# A Three-Helix Minibinder on a LolA-Family Protein: Reading the Interface

## The surface under the binder

The patch of target that the binder covers is mostly greasy, with a few polar and charged residues around it. It belongs to a LolA family protein from Pseudoteredinibacter; LolA proteins carry lipoproteins across the bacterial periplasm. The binder is a 66-residue minibinder built from three helices. All the structures here are models, and "better" or "worse" reflects computed interface predictions, not affinities measured at the bench.

Target sequence: MKMLLTSLLTGVFFLSGTVCSDDIQTKLQQQLSGIEMSPQGQFRQENQLQGIPFPIKSSGQYEFSAGILSWKNLKPVESMLVLTENKVEQYIAGEKSFSVRAEQQPILRTINQLFLSLFEHDWQALSENFELQLIQHGEQWEVQMHPKQDALKAAILSARVYGDVKIRRFEFTKSNNDQTRIWFSDENK

Starting binder sequence: SERKREIKKNLALNLKVIKERFGDSTGPVGDNYDKVVGLSERALASDEEDRMEYALDHAAFFLITF

Predicted starting complex, target first:
Amino acid sequence: MKMLLTSLLTGVFFLSGTVCSDDIQTKLQQQLSGIEMSPQGQFRQENQLQGIPFPIKSSGQYEFSAGILSWKNLKPVESMLVLTENKVEQYIAGEKSFSVRAEQQPILRTINQLFLSLFEHDWQALSENFELQLIQHGEQWEVQMHPKQDALKAAILSARVYGDVKIRRFEFTKSNNDQTRIWFSDENK
Amino acid sequence: SERKREIKKNLALNLKVIKERFGDSTGPVGDNYDKVVGLSERALASDEEDRMEYALDHAAFFLITF
């Protein structure tokens, strides 16, 4: 008698928990499955920093290949930022300006994974660290992202990804309320 | 000129924020901090528009990098 009641409660709890979590993440990936990030293109960026009443503007080119993101600033200063999961390196005039490894700053791995997952359009990987909400308006869409874990919440308040048939814009807000907005294009200019 | 005054104000403000956020930095970030602060302070002392605009570009670049 006690064994039968325990089994029924356990069975219901397992089914409810598993179905809800996995189904939502799988549906998001399916709904956005045909939407890609161009593997190379141009960007325009605005940074709104606390204590500075005007946005800092930058622009350049990017290339993503084989888990490596190359981020080439053309303005305001010409440079190359090379990002992998474990490392960020900056080059100015072909010479390495700095190199930081994830062993030196563990939060770097999480932030690098965010950018790399975005360029891989891997919504399931993003959902491991962020609660995702899809909003669609016809051919346009927005994914709102909120960190799940306290360590990540200490760095990032929220992020948003916008697009149509491709990812077009990325925005994020740091815990200190600094804001970054990035517009992507694949036009030759 | 009005443009020169605006550049000088923005450079001074960016420099203030850089010092507040990164003043105790070491390693590669500290090396970049020393360079950008030195460049910015020399440009402000010169009061030359072109030098201050160049420094403003590098101060802005530092802030978006780190």

Let us walk across the starting interface. Helix 1 of the binder lies along a target loop: N10 rests against F54, L13 against I52 and P53, and V17 against I52. Further along, R21 forms a salt bridge with D178 and hydrogen-bonds to the backbone of Q50. Helix 2 brings P28 to F98 and N32 to S97. Helix 3 covers the middle of the patch, with D57 on P76, H58 on V77, F61 among N73, V77, S79 and Q90, L63 on L49 and I56, and I64 on N47 and I56. At the binder's end, T65 and F66 both meet F98.

This is our first working design. Each mutant changes the working design of the moment, and its substitutions are kept only if it is predicted to do better.

## Helix 1 against the loop at I52 and F54

Q: Binder N10 rests against target F54, and binder H58 lies on target V77. What happens to binding if we go with N to L at position 10 and H to N at position 58?

A: It is predicted to get weaker. L10 finds no lasting partner, N58 only grazes V77, the binder shifts on the target, and T65 loses F98. Asparagine is smaller than histidine, which may leave V77 less covered, but the two substitutions cannot be separated. The working design stays as it is.

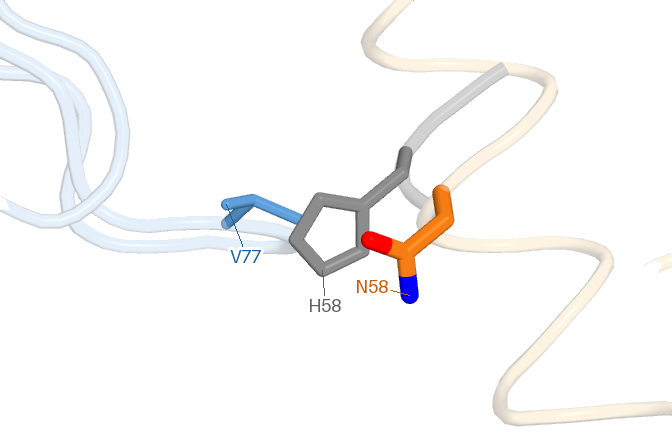
H to N at position 58, with the old side chain in gray, the new one in orange and target residue V77 in blue. In every panel, a dashed line is a polar contact in that particular model; only those that persist from model to model count as bonds in the text.

Q: Now take four substitutions: N to H at position 10, V to E at position 17, T to A at position 65 and F to Y at position 66. The old residues touch F54 (N10), I52 (V17) and F98 (T65 and F66). Would this mutant hurt the binder's grip on the target?

A: Yes, the prediction is a large loss. The model no longer settles on a dependable placement, so no new contacts can be read. One plausible contributor is E17, which would put a negative charge where a greasy valine met I52. The other three changes may matter too, and none is carried forward.

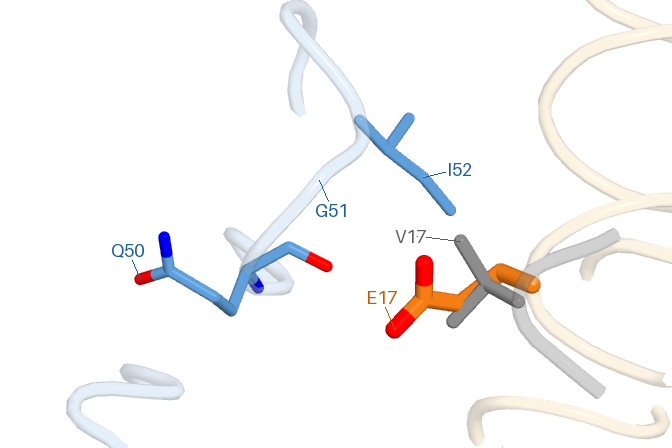
V to E at position 17, shown with target residues Q50, G51 and I52.

## Helix 2 beside F98

Q: P28 sits on target F98, while D34, also on helix 2, has no steady contact. What consequence do P to F at position 28 and D to N at position 34 have for binding?

A: Almost none is predicted; the mutant ranks about level. F28 covers F98 and reaches S97 as well, N34 still touches nothing, and F61 on helix 3 loses Q90. Perhaps the larger aromatic side chain's gain is offset by that loss. The working design keeps P28 and D34.

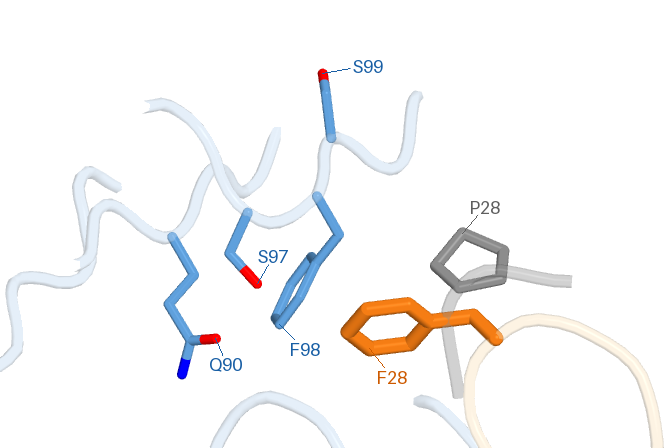
P to F at position 28, shown with target residues Q90, S97, F98 and S99.

## Helix 3 over the central strands

Q: F61 touches N73, V77, S79 and Q90 on the target, and T65 touches F98. Summarise the binding consequence of F to H at position 61 with T to S at position 65.

A: Enhanced binding, by prediction. H61 keeps V77 and S79, adds I92 and forms a hydrogen bond with S79, while giving up N73 and Q90. S65 trades F98 for a hydrogen bond to Q90, and V29 moves onto F98. A likely reason is that histidine can hydrogen-bond to S79, which phenylalanine's side chain cannot, though the pair was tested together. Both substitutions enter the working design.

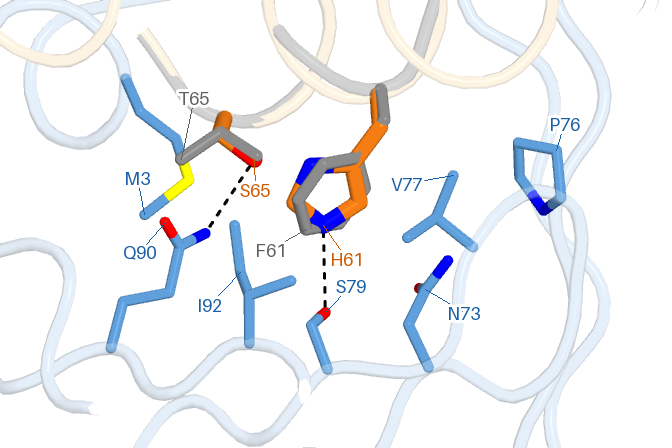
F to H at position 61 and T to S at position 65, shown with target residues M3, N73, P76, V77, S79, Q90 and I92.

Q: With H61 and S65 in place, consider V to I at position 17, N to H at position 32, I to M at position 64 and F to V at position 66. V17 touches I52, N32's side chain hydrogen-bonds to the backbone of S97, I64 touches N47 and I56, and F66 touches F98. Is this mutant likely to strengthen binding?

A: No, it is predicted to weaken it greatly. Again the model gives no trustworthy placement, so the contacts cannot say which change does the damage. Valine is much smaller than phenylalanine, so thinner cover over F98 is one possibility. The working design is unchanged.

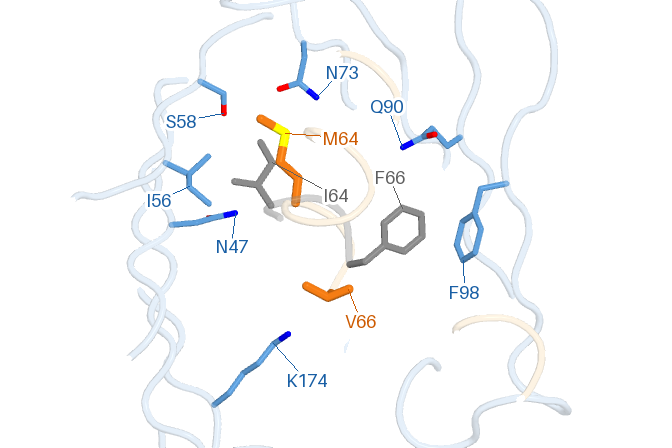
I to M at position 64 and F to V at position 66, shown with target residues N47, I56, S58, N73, Q90, F98 and K174.

## Helix 1 again, with helix 2 in view

Q: What happens to binding if we go with L to A at position 13, N to F at position 14, P to F at position 28 and S to T at position 65? In the working design L13 touches P53, N14 only brushes I52 and F54, P28 sits on F98, and S65 hydrogen-bonds to Q90.

A: It is predicted to improve. F14 now presses on I52, F54 and I56, F28 covers F98 and V100, and T65 returns to F98. There are costs: A13 touches nothing, V29 leaves F98, N32 loses its hydrogen bond and H61 loses I92. The large greasy ring at position 14 suits its greasy neighbours and is a reasonable suspect for the gain, but four changes share it. All four are carried forward.

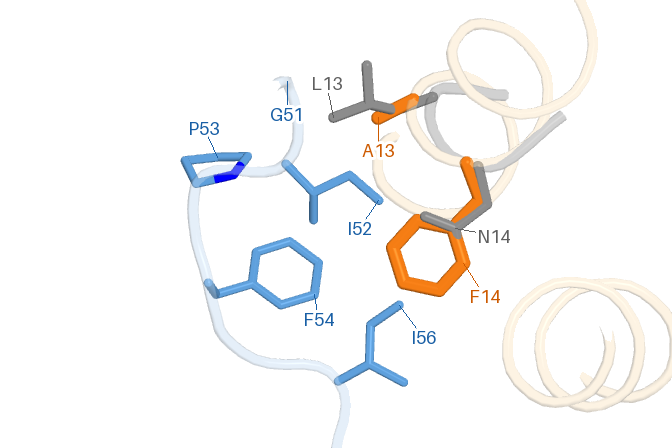
N to F at position 14 and L to A at position 13, shown with target residues G51, I52, P53, F54 and I56.

Q: N10 rests on F54, the new F28 on F98 and V100, and D57 on P76. Would N to Y at position 10, F to A at position 28 and D to N at position 57 hurt the binder's grip on the target?

A: Yes, a large weakening is predicted. Y10 still meets F54, but A28 merely skims S99 and V100, and N57 moves from P76 to V77. Elsewhere V29 gains Q105, N32 gains F98 and H58 swaps V77 for I92, while H61 loses V77 and L63 loses I56. Alanine is probably too small to replace phenylalanine over F98, though the mutant does not isolate it. Nothing is kept.

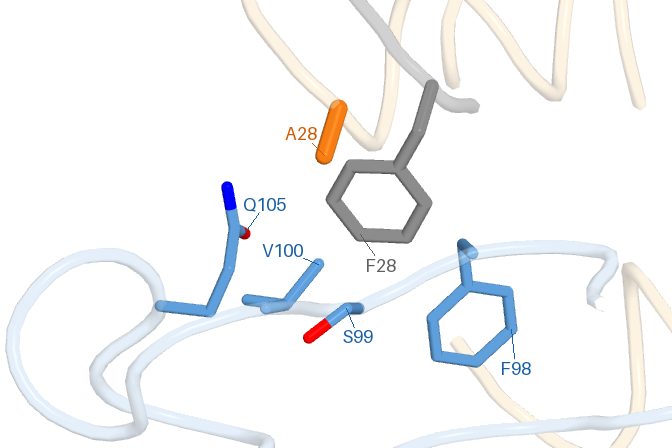
F to A at position 28, shown with target residues F98, S99, V100 and Q105.

Q: F14 touches I52, F54 and I56, D57 touches P76, and F66 touches F98. What consequence do F to M at position 14, D to N at position 57 and F to M at position 66 have for binding?

A: Little or none is expected; the prediction is roughly level. M14 keeps F54 and I56 but drops I52, N57 stays on P76, and M66 stays on F98, although T65 leaves it. Methionine is also long and greasy, which may be why it stands in tolerably at both positions. The working design keeps F14, D57 and F66.

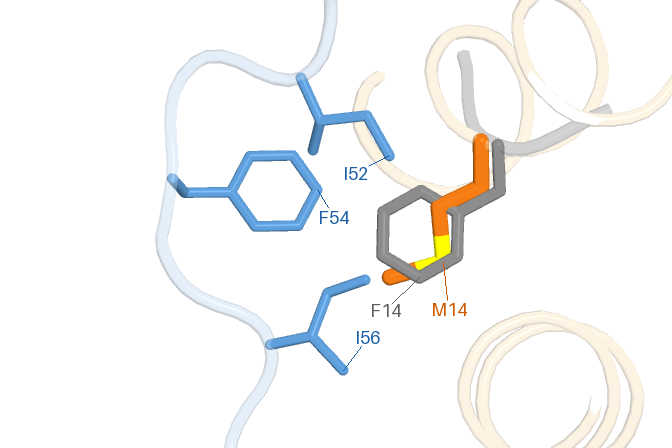
F to M at position 14, shown with target residues I52, F54 and I56.

## Helix 3 around I56, and the charged edge at D178

Q: Summarise the binding consequence of A to L at position 60 with I to N at position 64, given that A60 lightly touches I56 and P76 while I64 covers N47 and I56.

A: Much reduced binding, according to the prediction. L60 lies on I56, N64 ends up near P76 and V77, and the whole binder shifts. F28 loses F98, D57 loses P76 and H58 loses V77. Polar asparagine is likely a poor replacement for isoleucine beside I56, but the bulkier L60 could equally be involved. Neither is adopted.

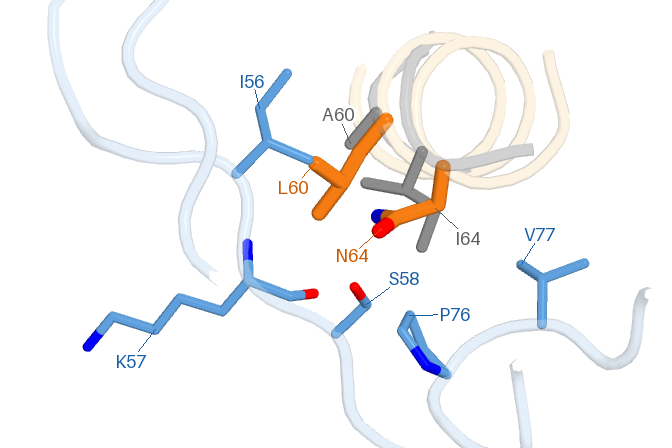
I to N at position 64 and A to L at position 60, with the old binder laid onto the new pose and target residues I56, K57, S58, P76 and V77 drawn.

Q: V17 touches G51 and I52. R21 touches L49, hydrogen-bonds to the backbone of Q50 and forms a salt bridge with D178. D57 sits on P76. Is the mutant with V to H at position 17, R to I at position 21 and D to N at position 57 likely to strengthen binding?

A: No, it is predicted to weaken it. H17 meets L49 and I52 and hydrogen-bonds to D178, I21 touches only N176, and N57 stays on P76. There are even gains elsewhere: A60 on I56, H61 on I92, and a hydrogen bond from T65 to Q90. Uncharged isoleucine cannot form the salt bridge with D178, and that loss probably counts, though H17 arrives with it. The working design retains V17 and R21.

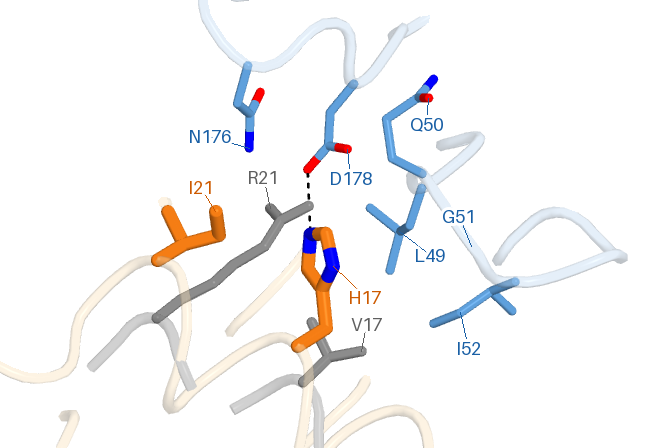
V to H at position 17 and R to I at position 21, shown with target residues L49, Q50, G51, I52, N176 and D178.

## Loops away from the target

Q: S25 and D47 both sit in binder loops with no steady target contact. What happens to binding if we go with S to A at position 25 and D to N at position 47?

A: Nothing much, by prediction; it is roughly unchanged. A25 and N47 touch nothing either, and no other contact changes, which fits positions lying outside the interface. The working design stays put.

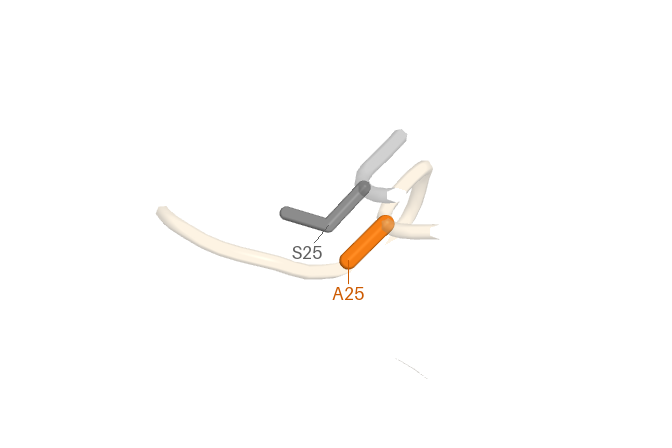
S to A at position 25, with no target residue close enough to be drawn.

## All three helices together

Q: N10 touches F54, F28 touches F98 and V100, D57 touches P76, and I64 touches N47 and I56. Would N to L at position 10, F to L at position 28, D to A at position 57 and I to V at position 64 hurt the grip on the target?

A: Yes, and the predicted loss is large. The binder shifts. L10 covers F54 and I56, but L28 keeps only V100, A57 moves to I92 and V64 just grazes K174. K9 gains F54, and Y54 and H58 gain I92, yet F14 loses F54, and H58 and H61 both lose V77. Leucine lacks phenylalanine's aromatic ring, which may explain the lost cover on F98; the rest cannot be untangled. None of the four is kept.

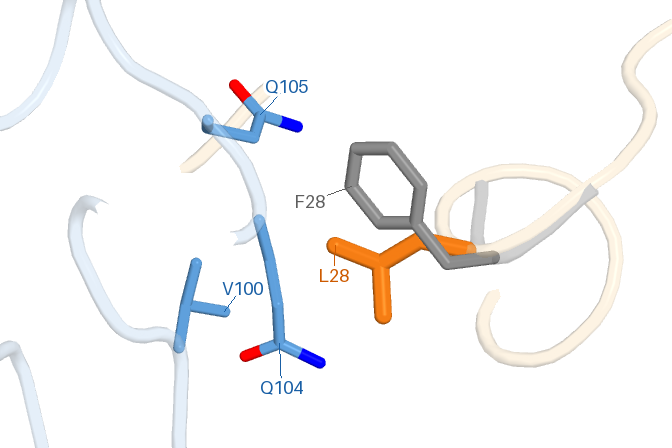
F to L at position 28, with the old binder laid onto the new pose and target residues V100, Q104 and Q105 drawn.

Q: What consequence do N to G at position 10 and L to M at position 63 have for binding, when N10 rests on F54 and L63 on L49 and I56?

A: Binding is predicted to become weaker. G10 scarcely meets F54, M63 holds L49 but loses I56, and A60 picks up I56. Glycine has no side chain to offer F54, a likely part of the loss, with M63 perhaps adding to it. The working design keeps N10 and L63.

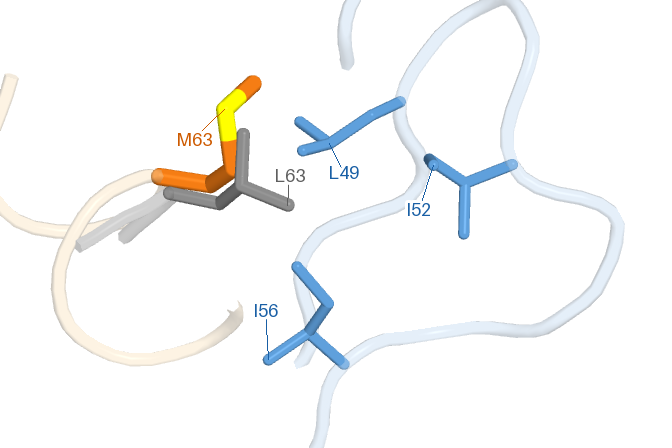
L to M at position 63, shown with target residues L49, I52 and I56.

Q: A12, A13 and R51 have no steady target contact. Summarise the binding consequence of A to E at position 12, A to L at position 13 and R to K at position 51.

A: Enhanced binding, by prediction. L13 now rests on I52, E12 and K51 still touch nothing, and V17 gives up G51. Leucine's larger greasy side chain is the only one of the three with a new contact to explain the gain, but the other two cannot be ruled out as contributors. All three join the working design.

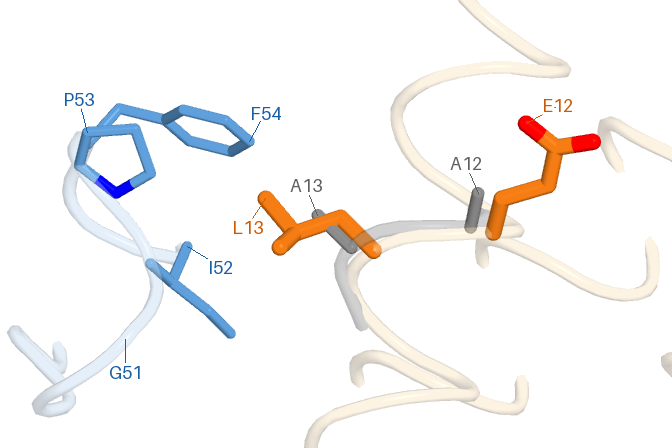
A to L at position 13 and A to E at position 12, shown with target residues G51, I52, P53 and F54.

Q: H58 touches V77, L63 touches L49 and I56, and F66 touches F98. Is the mutant with H to L at position 58, L to F at position 63 and F to N at position 66 likely to strengthen binding?

A: No, it is predicted to be far weaker. L58 stays on V77, and F63 keeps L49 and I56 and even adds I52. N66, however, touches nothing, and T65 leaves F98. Small, polar asparagine is a poor match for greasy F98, so position 66 is the likeliest weak point, without being proven so. The working design is left alone.

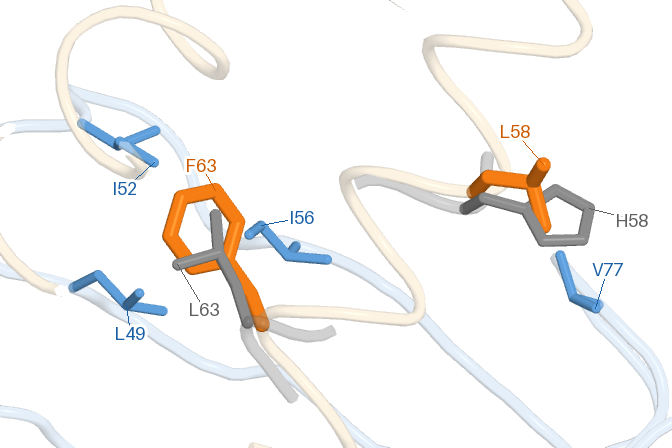
L to F at position 63 and H to L at position 58, shown with target residues L49, I52, I56 and V77.

## The complete interface

The best design overall is therefore the one that took in E12, L13 and K51. It is predicted to be far better than the start, with a confidently modelled interface. It differs from the start by E12, F14, F28, K51 and H61; positions 13 and 65 were changed and later returned to L and T.

Final binder sequence: SERKREIKKNLELFLKVIKERFGDSTGFVGDNYDKVVGLSERALASDEEDKMEYALDHAAHFLITF

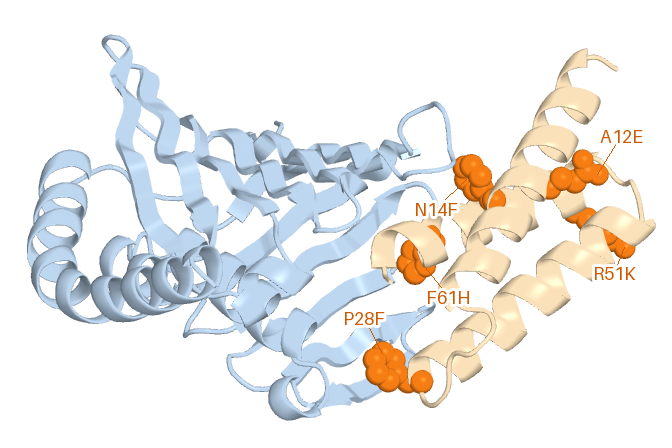
The whole final complex, with the target in pale blue, the binder in pale orange and the side chains that differ from the start as orange spheres.

## What this target wants from a binder

The predictions favor a greasy helix 1 along the target loop. L13, F14 and V17 cover I52, with F14 also reaching F54 and I56; methionine appears tolerable at 14. Position 17 is best left as valine, since E, I and H all came in losing mutants. N10 is also best kept: L, H, Y and G all came in losing sets, even where contact with F54 survived, so contact alone does not explain its value. R21 belongs opposite D178, where its positive charge finds a partner.

On helix 2, a large aromatic at position 28 seems to suit F98 and V100. Alanine and leucine there accompanied heavy losses, although P to F alongside a change at 34 made little difference in the starting design.

On helix 3, H61 pairs well with S79, and H58, L63 and I64 look best left alone around V77, L49 and I56, though every test of those three was mixed with other changes. D57 accepts asparagine in one roughly neutral mutant. T and S at position 65 each appeared in improved mutants, so neither is clearly preferred. Position 66 favors a large greasy side chain over F98: methionine held level, while Y, V and N came in mutants that fell far.

What the predictions advise against is charge placed against I52, small or polar side chains facing F98, and loss of the partner to D178. Changes that touch nothing, such as those at 25 and 47, promise little.